A tyrosine sits in the middle of this site, on a target strand whose backbone pairs with the binder while the ring lies among the binder's nonpolar side chains. The target is the JmjC domain of mouse hypoxia-inducible factor 1-alpha inhibitor, and the binder is a 75-residue minibinder.

Target sequence: ERLYLQQTLNDTVGRKIVMDFLGFNWNWINKQQGKRGWGQLTSNLLLIGMEGNVTPAHYDEQQNFFAQIKGHKRCILFPPDQFECLYPYPVHHPCDRQSQVDFDNPDYERFPNFRNVVGYETVVGPGDVLYIPMYWWHHIESLLNGGITITVNFWYKGAPTPKRIE

Starting binder: GYKRLFRTWLLIYLPMIKNDKGLEYPPVRLIFPLAPSVSEELKEIRRAAKEFLEDNKGDPFYKNVRVVTISPRPM

Backbone model:
Amino acid sequence: ERLYLQQTLNDTVGRKIVMDFLGFNWNWINKQQGKRGWGQLTSNLLLIGMEGNVTPAHYDEQQNFFAQIKGHKRCILFPPDQFECLYPYPVHHPCDRQSQVDFDNPDYERFPNFRNVVGYETVVGPGDVLYIPMYWWHHIESLLNGGITITVNFWYKGAPTPKRIE
Amino acid sequence: GYKRLFRTWLLIYLPMIKNDKGLEYPPVRLIFPLAPSVSEELKEIRRAAKEFLEDNKGDPFYKNVRVVTISPRPM
């Protein structure tokens, strides 16, 4: 089975231990954040997954800079106007904001307009940062035979706005 | 504005991707989808990224950071 770890970078001890294990210079990062503040960043996640892990297509209600650190991920993005092709679960369903379509084996009888879907596809590797606009659908998979993948999400609420002190 | 967003975020991100071979500033691609009939917000964010890099082109910390776009592909 595939293992997938999600860890908020705002967690306390767990965050530091994971970052130290991966060899990141967490003390330097923390010092920079303290000196310069968090700015417009609202939250972030450290995402660690095994090869072959699939995050099913869904959309989020925040802007996302999807920063790839280790390994490679295939990413397919769809603009919000593709709603008719992606068949989200009903709004009260536990999988709200997620597509009902199994991208690996689409049921075209249930989801005929999926044949017409048009996505923006790329493979991201270490050093790549993919901007995933708010409300855009994204399907993400860790490439087979590529080892573990490590990604950090940087989430921002709507359009980032500096605080106004008048 | 969006320029402050990129400054804050890159200051956090670039140290996480430091090359084990001793390179201080590994190559970075800021990848944006090319949106047809696009939202003004997407255009503005991409423009702000380009402007941020131009404003800071003399700073070695950002030397290898580039903006890239991706085009739609039917499935």

All complexes here are modelled, and the outcomes drawn from them are predicted rather than measured. Each variant is compared with the parent sequence, meaning the best design up to that point, and every replacement is in the binder.

## Variant 1: Y13F/F61R/R73I/M75I

When Y13F/F61R/R73I/M75I is introduced, the predicted complex is weaker. Binder position 13 gives up its packing against target A67 and V129 and its hydrogen bonds to the Q68 and D128 backbone. Binder I75 keeps its nonpolar neighbours but loses a backbone hydrogen bond with target V117. Binder I73 keeps its bond to target G119 and adds contact with E121, while binder R61 hardly reaches the target. The lost hydrogen bonds are a plausible cost, but the binder also shifts, and no single replacement can be blamed. The parent sequence stays.

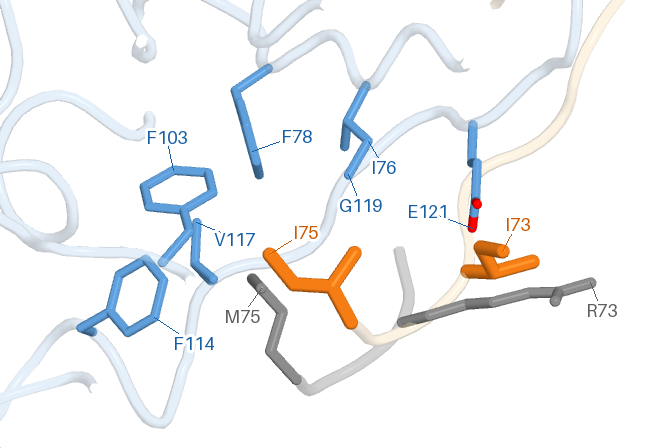
M75I and R73I near target I76, F78, V117, G119 and E121, with old side chains in gray, new ones in orange and target residues in blue. Here and below, any dashes link polar atoms that lie close in one sampled model; the text counts only contacts that most of the models share.

## Variant 2: L5F/D20E/L34E

The predicted affinity conferred by L5F/D20E/L34E far exceeds that of the parent sequence. The binder repositions, and its F5 has no stable partner where L5 lay against target F65 and Y156. Binder position 20 makes no lasting contact before or after, and position 34 keeps its backbone hydrogen bond to target Y120. These contacts do not explain so large a gain. All three replacements are carried forward.

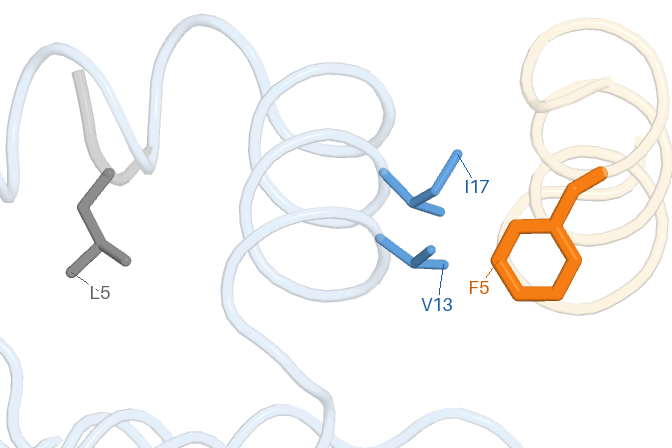
L5F near target V13 and I17, with the old binder laid onto the new pose.

## Variant 3: W9M/N19Q/K21T/L42A

With W9M/N19Q/K21T/L42A, predicted binding moves upward. The pose changes again: binder W9 only grazes target L9 and I17, whereas M9 settles against target F65, V129 and F154, a nonpolar patch that may suit its flexible side chain. Binder Q19 newly reaches target F24 and hydrogen-bonds to the G23 backbone. Binder A42 keeps target Y131 but lets go of P133 and W136, and binder position 21 remains unengaged. The four replacements share the credit and enter the parent sequence together.

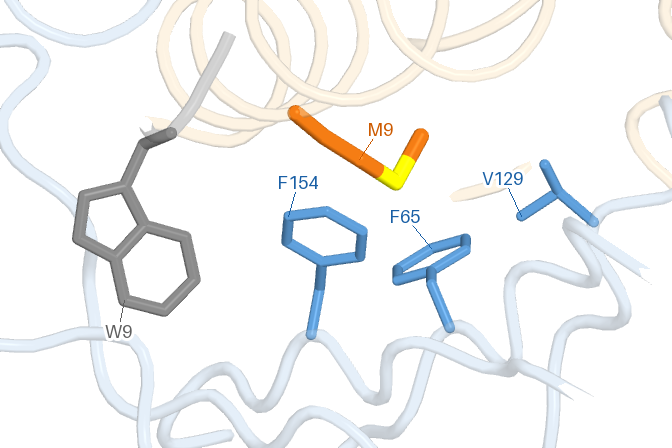
W9M with target F65, V129 and F154, the old binder overlaid on the new pose.

## Variant 4: F61R

F61R is predicted to be affinity-neutral. Neither side chain at this binder loop position makes lasting contact with the target, which probably explains why trading a ring for a positive charge matters so little. It is not adopted.

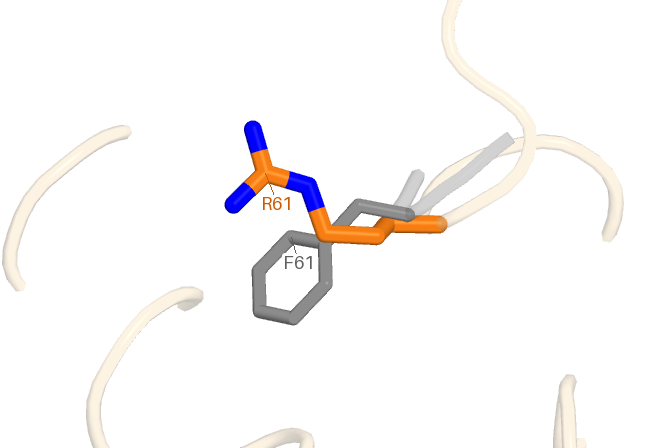
F61R, with no target residue near enough to be drawn.

## Variant 5: P15K/A35L/S71L

When P15K/A35L/S71L is introduced, the modelled complex is about as tight as before. In the binder's first helix, K15 keeps proline's contact with target W28 but not with I29. Binder position 35 loses its backbone hydrogen bond to target Y120, and both new leucines merely skim that part of the target, so their extra nonpolar surface seems to go unused. The parent sequence is unchanged.

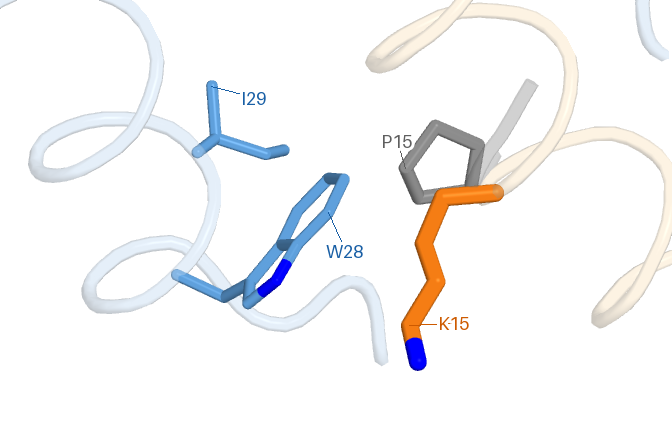
P15K beside target W28 and I29.

## Variant 6: M9Y/L30M/V38W/S71Q

The computed affinity of M9Y/L30M/V38W/S71Q roughly equals that of the parent sequence. Binder Y9 retains target V129 and F154 while losing F65, and binder M30 loosens its contact with V129. In the binder's loops, position 38 moves from target W136 to P80 and T161, and position 71 stays peripheral. Gains and losses may cancel, and none of the four is kept.

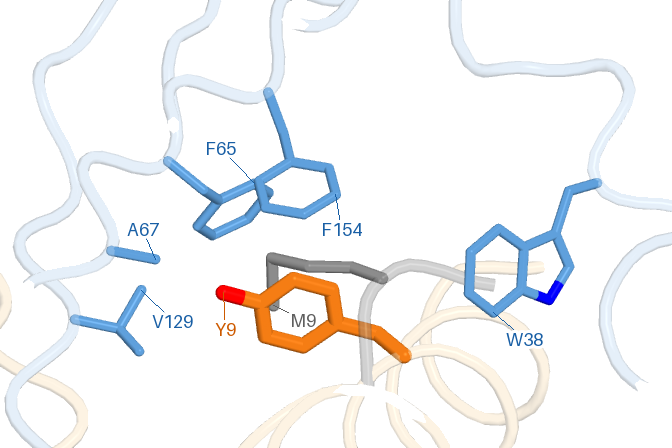
M9Y among target W38, F65, A67, V129 and F154.

## Variant 7: S37F

S37F moves predicted binding in neither direction. The binder's loop serine hydrogen-bonds to target D81, whereas phenylalanine spreads over target P79, D81, V118, Y120 and W136. The broader packing may only repay the lost polar bond. Serine stays.

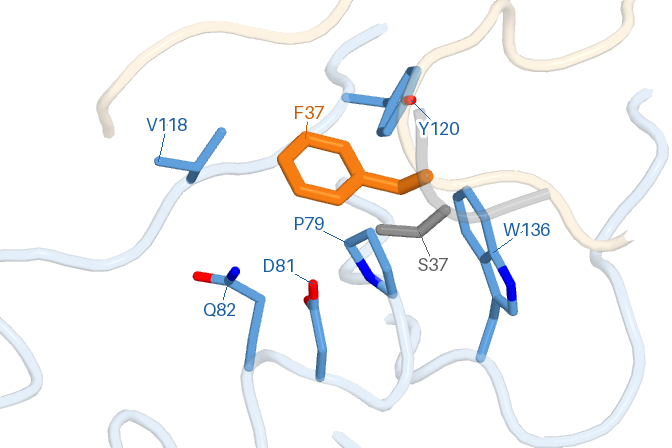
S37F with target P79, D81, V118, Y120 and W136.

## Variant 8: A35S

A35S is affinity-neutral in the prediction. Binder A35 makes a backbone hydrogen bond to target Y120, while serine instead rests against target W136. Neighbouring binder E34 also loses its bond to Y120, which suggests that this loop has alternative arrangements of similar value. The parent sequence stands.

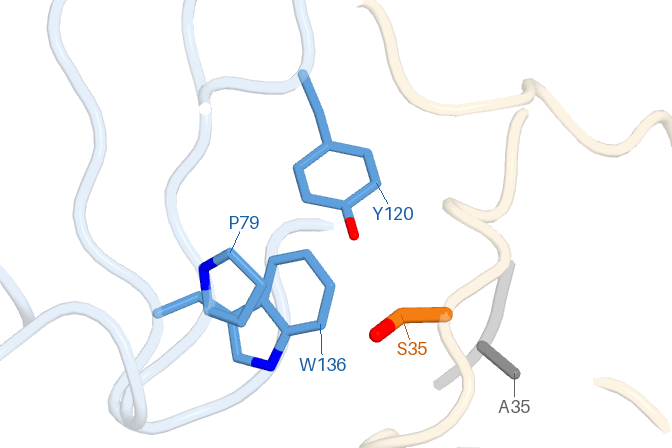
A35S near target P79, Y120 and W136.

## Variant 9: M16L/K18R/Q19E

When M16L/K18R/Q19E is introduced, the predicted strength of the complex is essentially no different. Binder L16 keeps methionine's contacts with target M19, F24 and I69 and adds I29, and binder R18 now reaches target W28. Binder E19 stays on target F24, adds N25 and I29, and hydrogen-bonds to the backbone of N25 instead of G23. The extra contacts along this helix bring no evident benefit, and the replacements are left out.

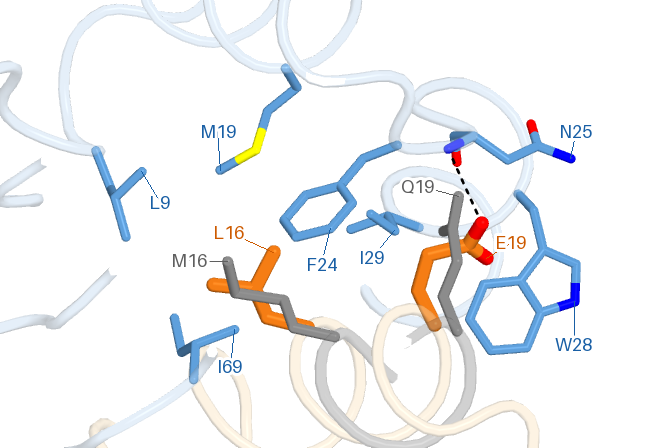
M16L and Q19E with target M19, F24, N25, I29 and I69.

## Variant 10: R4I/M16L/F32M/M75V

The predicted affinity conferred by R4I/M16L/F32M/M75V trails that of the parent sequence, which is retained. On the binder strand, M32 keeps target Y131 but lacks the ring's contact with F65. At the binder's C-terminus, V75 leaves target I76, F78 and V117 and forms a backbone hydrogen bond with G119. Binder position 4 remains marginal, and M16L, here trading target M19 for I29, is tolerated in variant 9. Lost nonpolar packing at 32 or 75 is therefore the likelier cause, although neither is isolated.

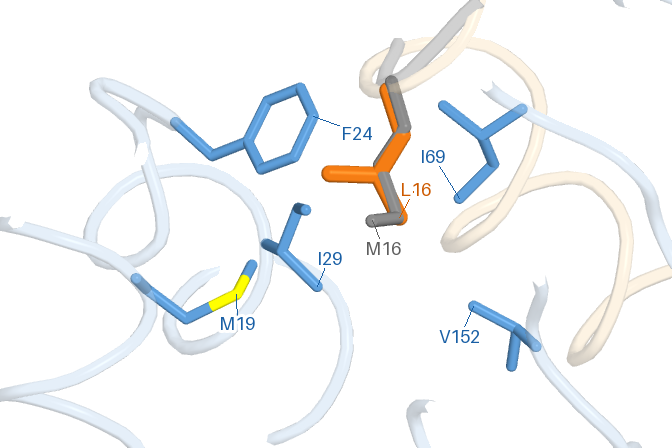
M16L among target M19, F24, I29, I69 and V152.

## Variant 11: A35G

With A35G, predicted binding edges slightly upward. Binder position 35 goes from a backbone hydrogen bond with target Y120 to a glancing touch, so the local contact does not explain the gain. Elsewhere, binder R73 gains a salt bridge with target E121 and binder M75 a backbone hydrogen bond with target V117, though M75 loses target F78. Glycine's backbone freedom, which leucine and serine lack, may let the binder settle differently. A35G joins the parent sequence.

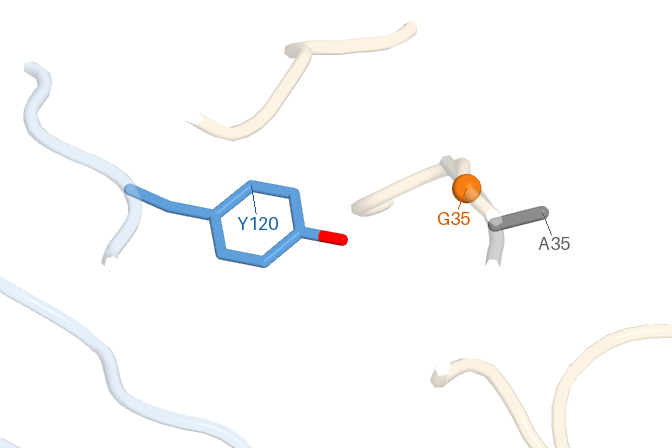
A35G beside target Y120.

## Variant 12: Y13F/P15S/P72E

Y13F/P15S/P72E is modelled as affinity-neutral. Binder F13 loses the hydrogen bonds to the backbone of target Q68, G127 and D128 but, unlike in variant 1, preserves the ring's packing, including against A67, I69 and V129. Binder S15 stays on target W28 and I29, and binder E72 adds target V118 to Y120. The ring at 13 may matter more than its hydroxyl, unless the other replacements compensate. None is carried forward.

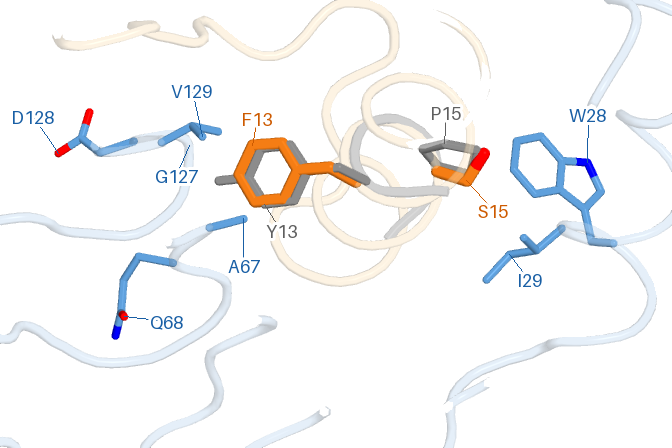
Y13F and P15S with target W28, I29, A67, Q68, G127, D128 and V129.

## Variant 13: F61Y

When F61Y is introduced, the complex is expected to be about equally tight. In this parent sequence binder F61 lies against target R36, and tyrosine does the same. The added hydroxyl finds no hydrogen bond with the target, which may be why little changes. Phenylalanine remains.

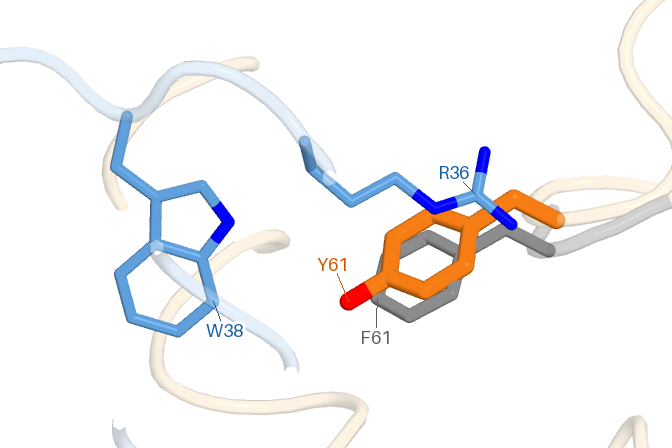
F61Y near target R36 and W38.

## Variant 14: P72Y

The predicted affinity conferred by P72Y approximately matches that of the parent sequence. Binder P72 contacts target Y120, and tyrosine extends to target L77, T122 and L130 as well. Meanwhile binder P33 trades target Y120 for Y131, and binder V28 leaves target G127, so making room for the ring may offset its packing. Proline is kept.

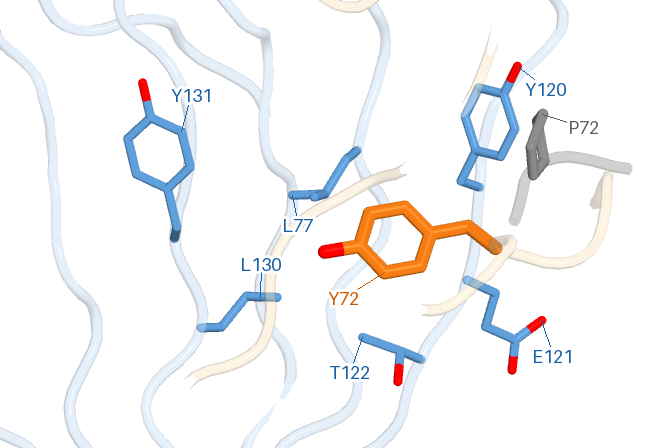
P72Y with target L77, Y120, T122 and L130, the old binder superimposed on the new pose.

## Variant 15: R7Y

R7Y leaves predicted binding level. Binder R7 only brushes target G39, whereas tyrosine lies against target R36 and hydrogen-bonds to it. Nearby, binder F5 loses target T42 and F154 while gaining Q40, so the start of the helix seems to exchange one set of contacts for a comparable one. The replacement is not retained.

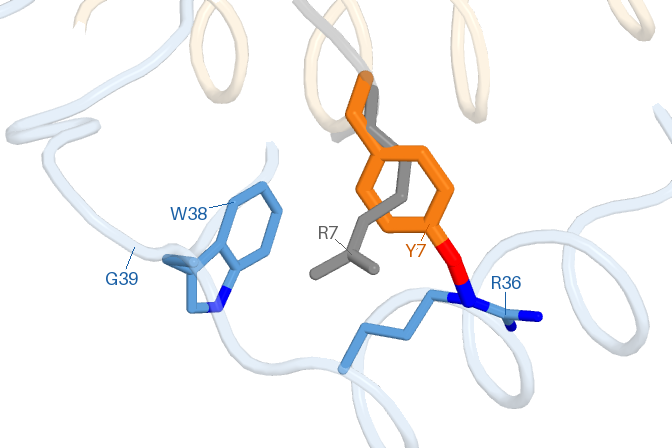
R7Y beside target R36, W38 and G39.

## Variant 16: I17L/F32I/R73W

I17L/F32I/R73W is predicted to be slightly affinity-reducing. Binder L17 keeps target P126 and G127 but loses I69, and binder I32 keeps target Y131 but loses F65. Binder W73 preserves the backbone bond to target G119 and exchanges the E121 salt bridge for packing that includes target I76 and Y120. The loss at 32 echoes variant 10, though any of the three could contribute. The parent sequence holds.

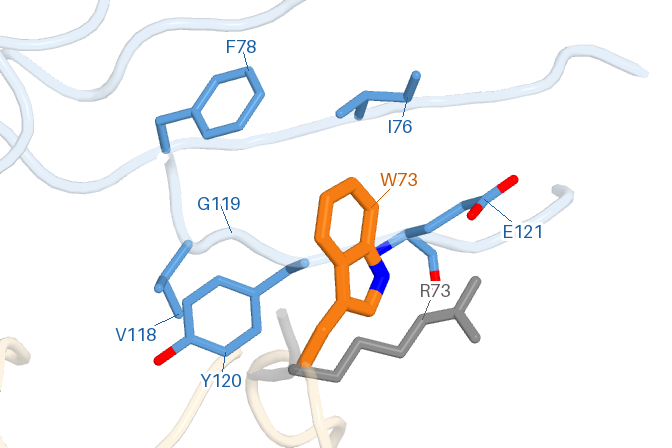
R73W with target I76, F78, G119, Y120 and E121.

## Variant 17: Y2S/F5Y/L11D

When Y2S/F5Y/L11D is introduced, the modelled complex is neither clearly tighter nor weaker. Binder position 2 lets go of target Y156. Binder Y5 keeps Y156 and adds a backbone hydrogen bond to it, but leaves target T42, F65 and F154. Binder D11 replaces leucine's contacts at target Q33 and R36 with a salt bridge to R36 and a hydrogen bond to target W38. Polar gains may balance the lost packing, and the set is not adopted.

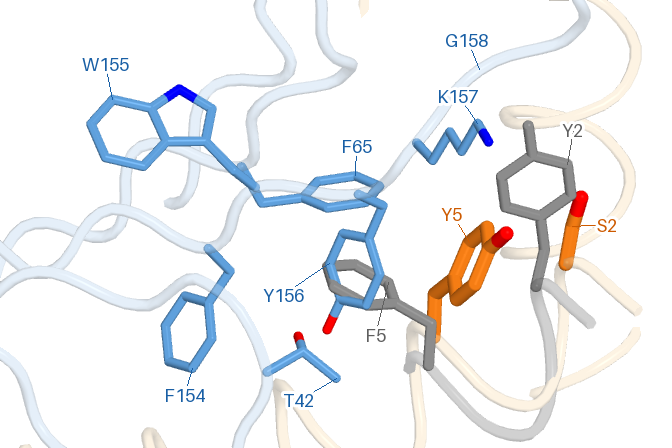
F5Y and Y2S near target T42, F65, F154 and Y156.

## Variant 18: F5W/R7T/I70M

The computed affinity of F5W/R7T/I70M is on a par with that of the parent sequence. Binder W5 stays on target Y156 but swaps T42, F65 and F154 for contact with Q63 and a hydrogen bond to Q40. Binder T7 is peripheral, like the arginine, and binder M70 adds target L130 to Y120 and T122. The surface near target Y156 appears to accept several aromatic side chains. The parent sequence is unchanged.

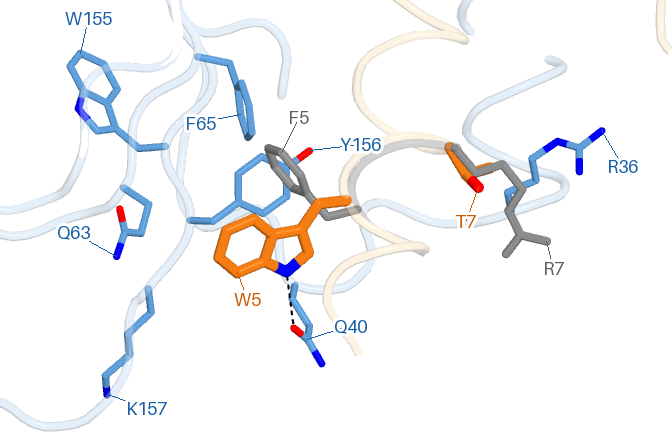
F5W and R7T with target R36, Q40, Q63, F65 and Y156.

## The resulting design

The best design overall is variant 11, which carries L5F/W9M/N19Q/D20E/K21T/L34E/A35G/L42A and is predicted to bind far better than the starting binder.

Final binder: GYKRFFRTMLLIYLPMIKQETGLEYPPVRLIFPEGPSVSEEAKEIRRAAKEFLEDNKGDPFYKNVRVVTISPRPM

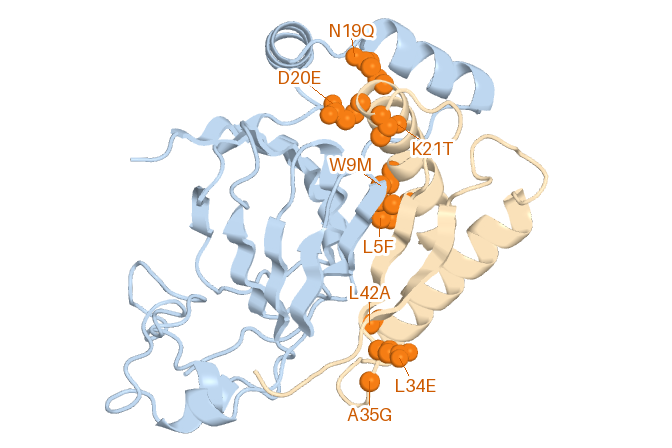
The whole final complex, with the target in pale blue, the binder in pale orange and side chains that differ from the start as orange spheres.

## What the target wants from a binder

The predictions favor a binder that pairs a strand with the target and lays a nonpolar helix face beside it. In the final model, whose interface is confidently predicted, binder R29 and I31 form backbone hydrogen bonds along target G127, V129 and Y131. Binder F32 spans target F65 and Y131, and binder P33 sits against target Y120, P133 and W136.

On the first helix, the favored side chains are an aromatic at binder position 5 near target Y156, methionine at 9 against target F65, V129 and F154, a ring at 13 over target A67 and V129, and methionine or leucine at 16 by target F24 and I69. Tyrosine is also tolerated at 9. Polar residues finish the helix, with binder Q19 bonding to the target N25 backbone and binder E20 pairing with target K70. These preferences are inferred from grouped replacements, and only the slight benefit of glycine at 35 is isolated.

The predictions argue for keeping binder F32, R73 opposite target E121, and the long nonpolar M75 by target I76 and V117. Every variant that replaces one of them loses some predicted affinity, always alongside other changes, so non-aromatic residues at 32, uncharged hydrophobic ones at 73 and β-branched ones at 75 are best avoided. Adding a ring at binder position 7, 37 or 72 makes more contact but brings no predicted gain.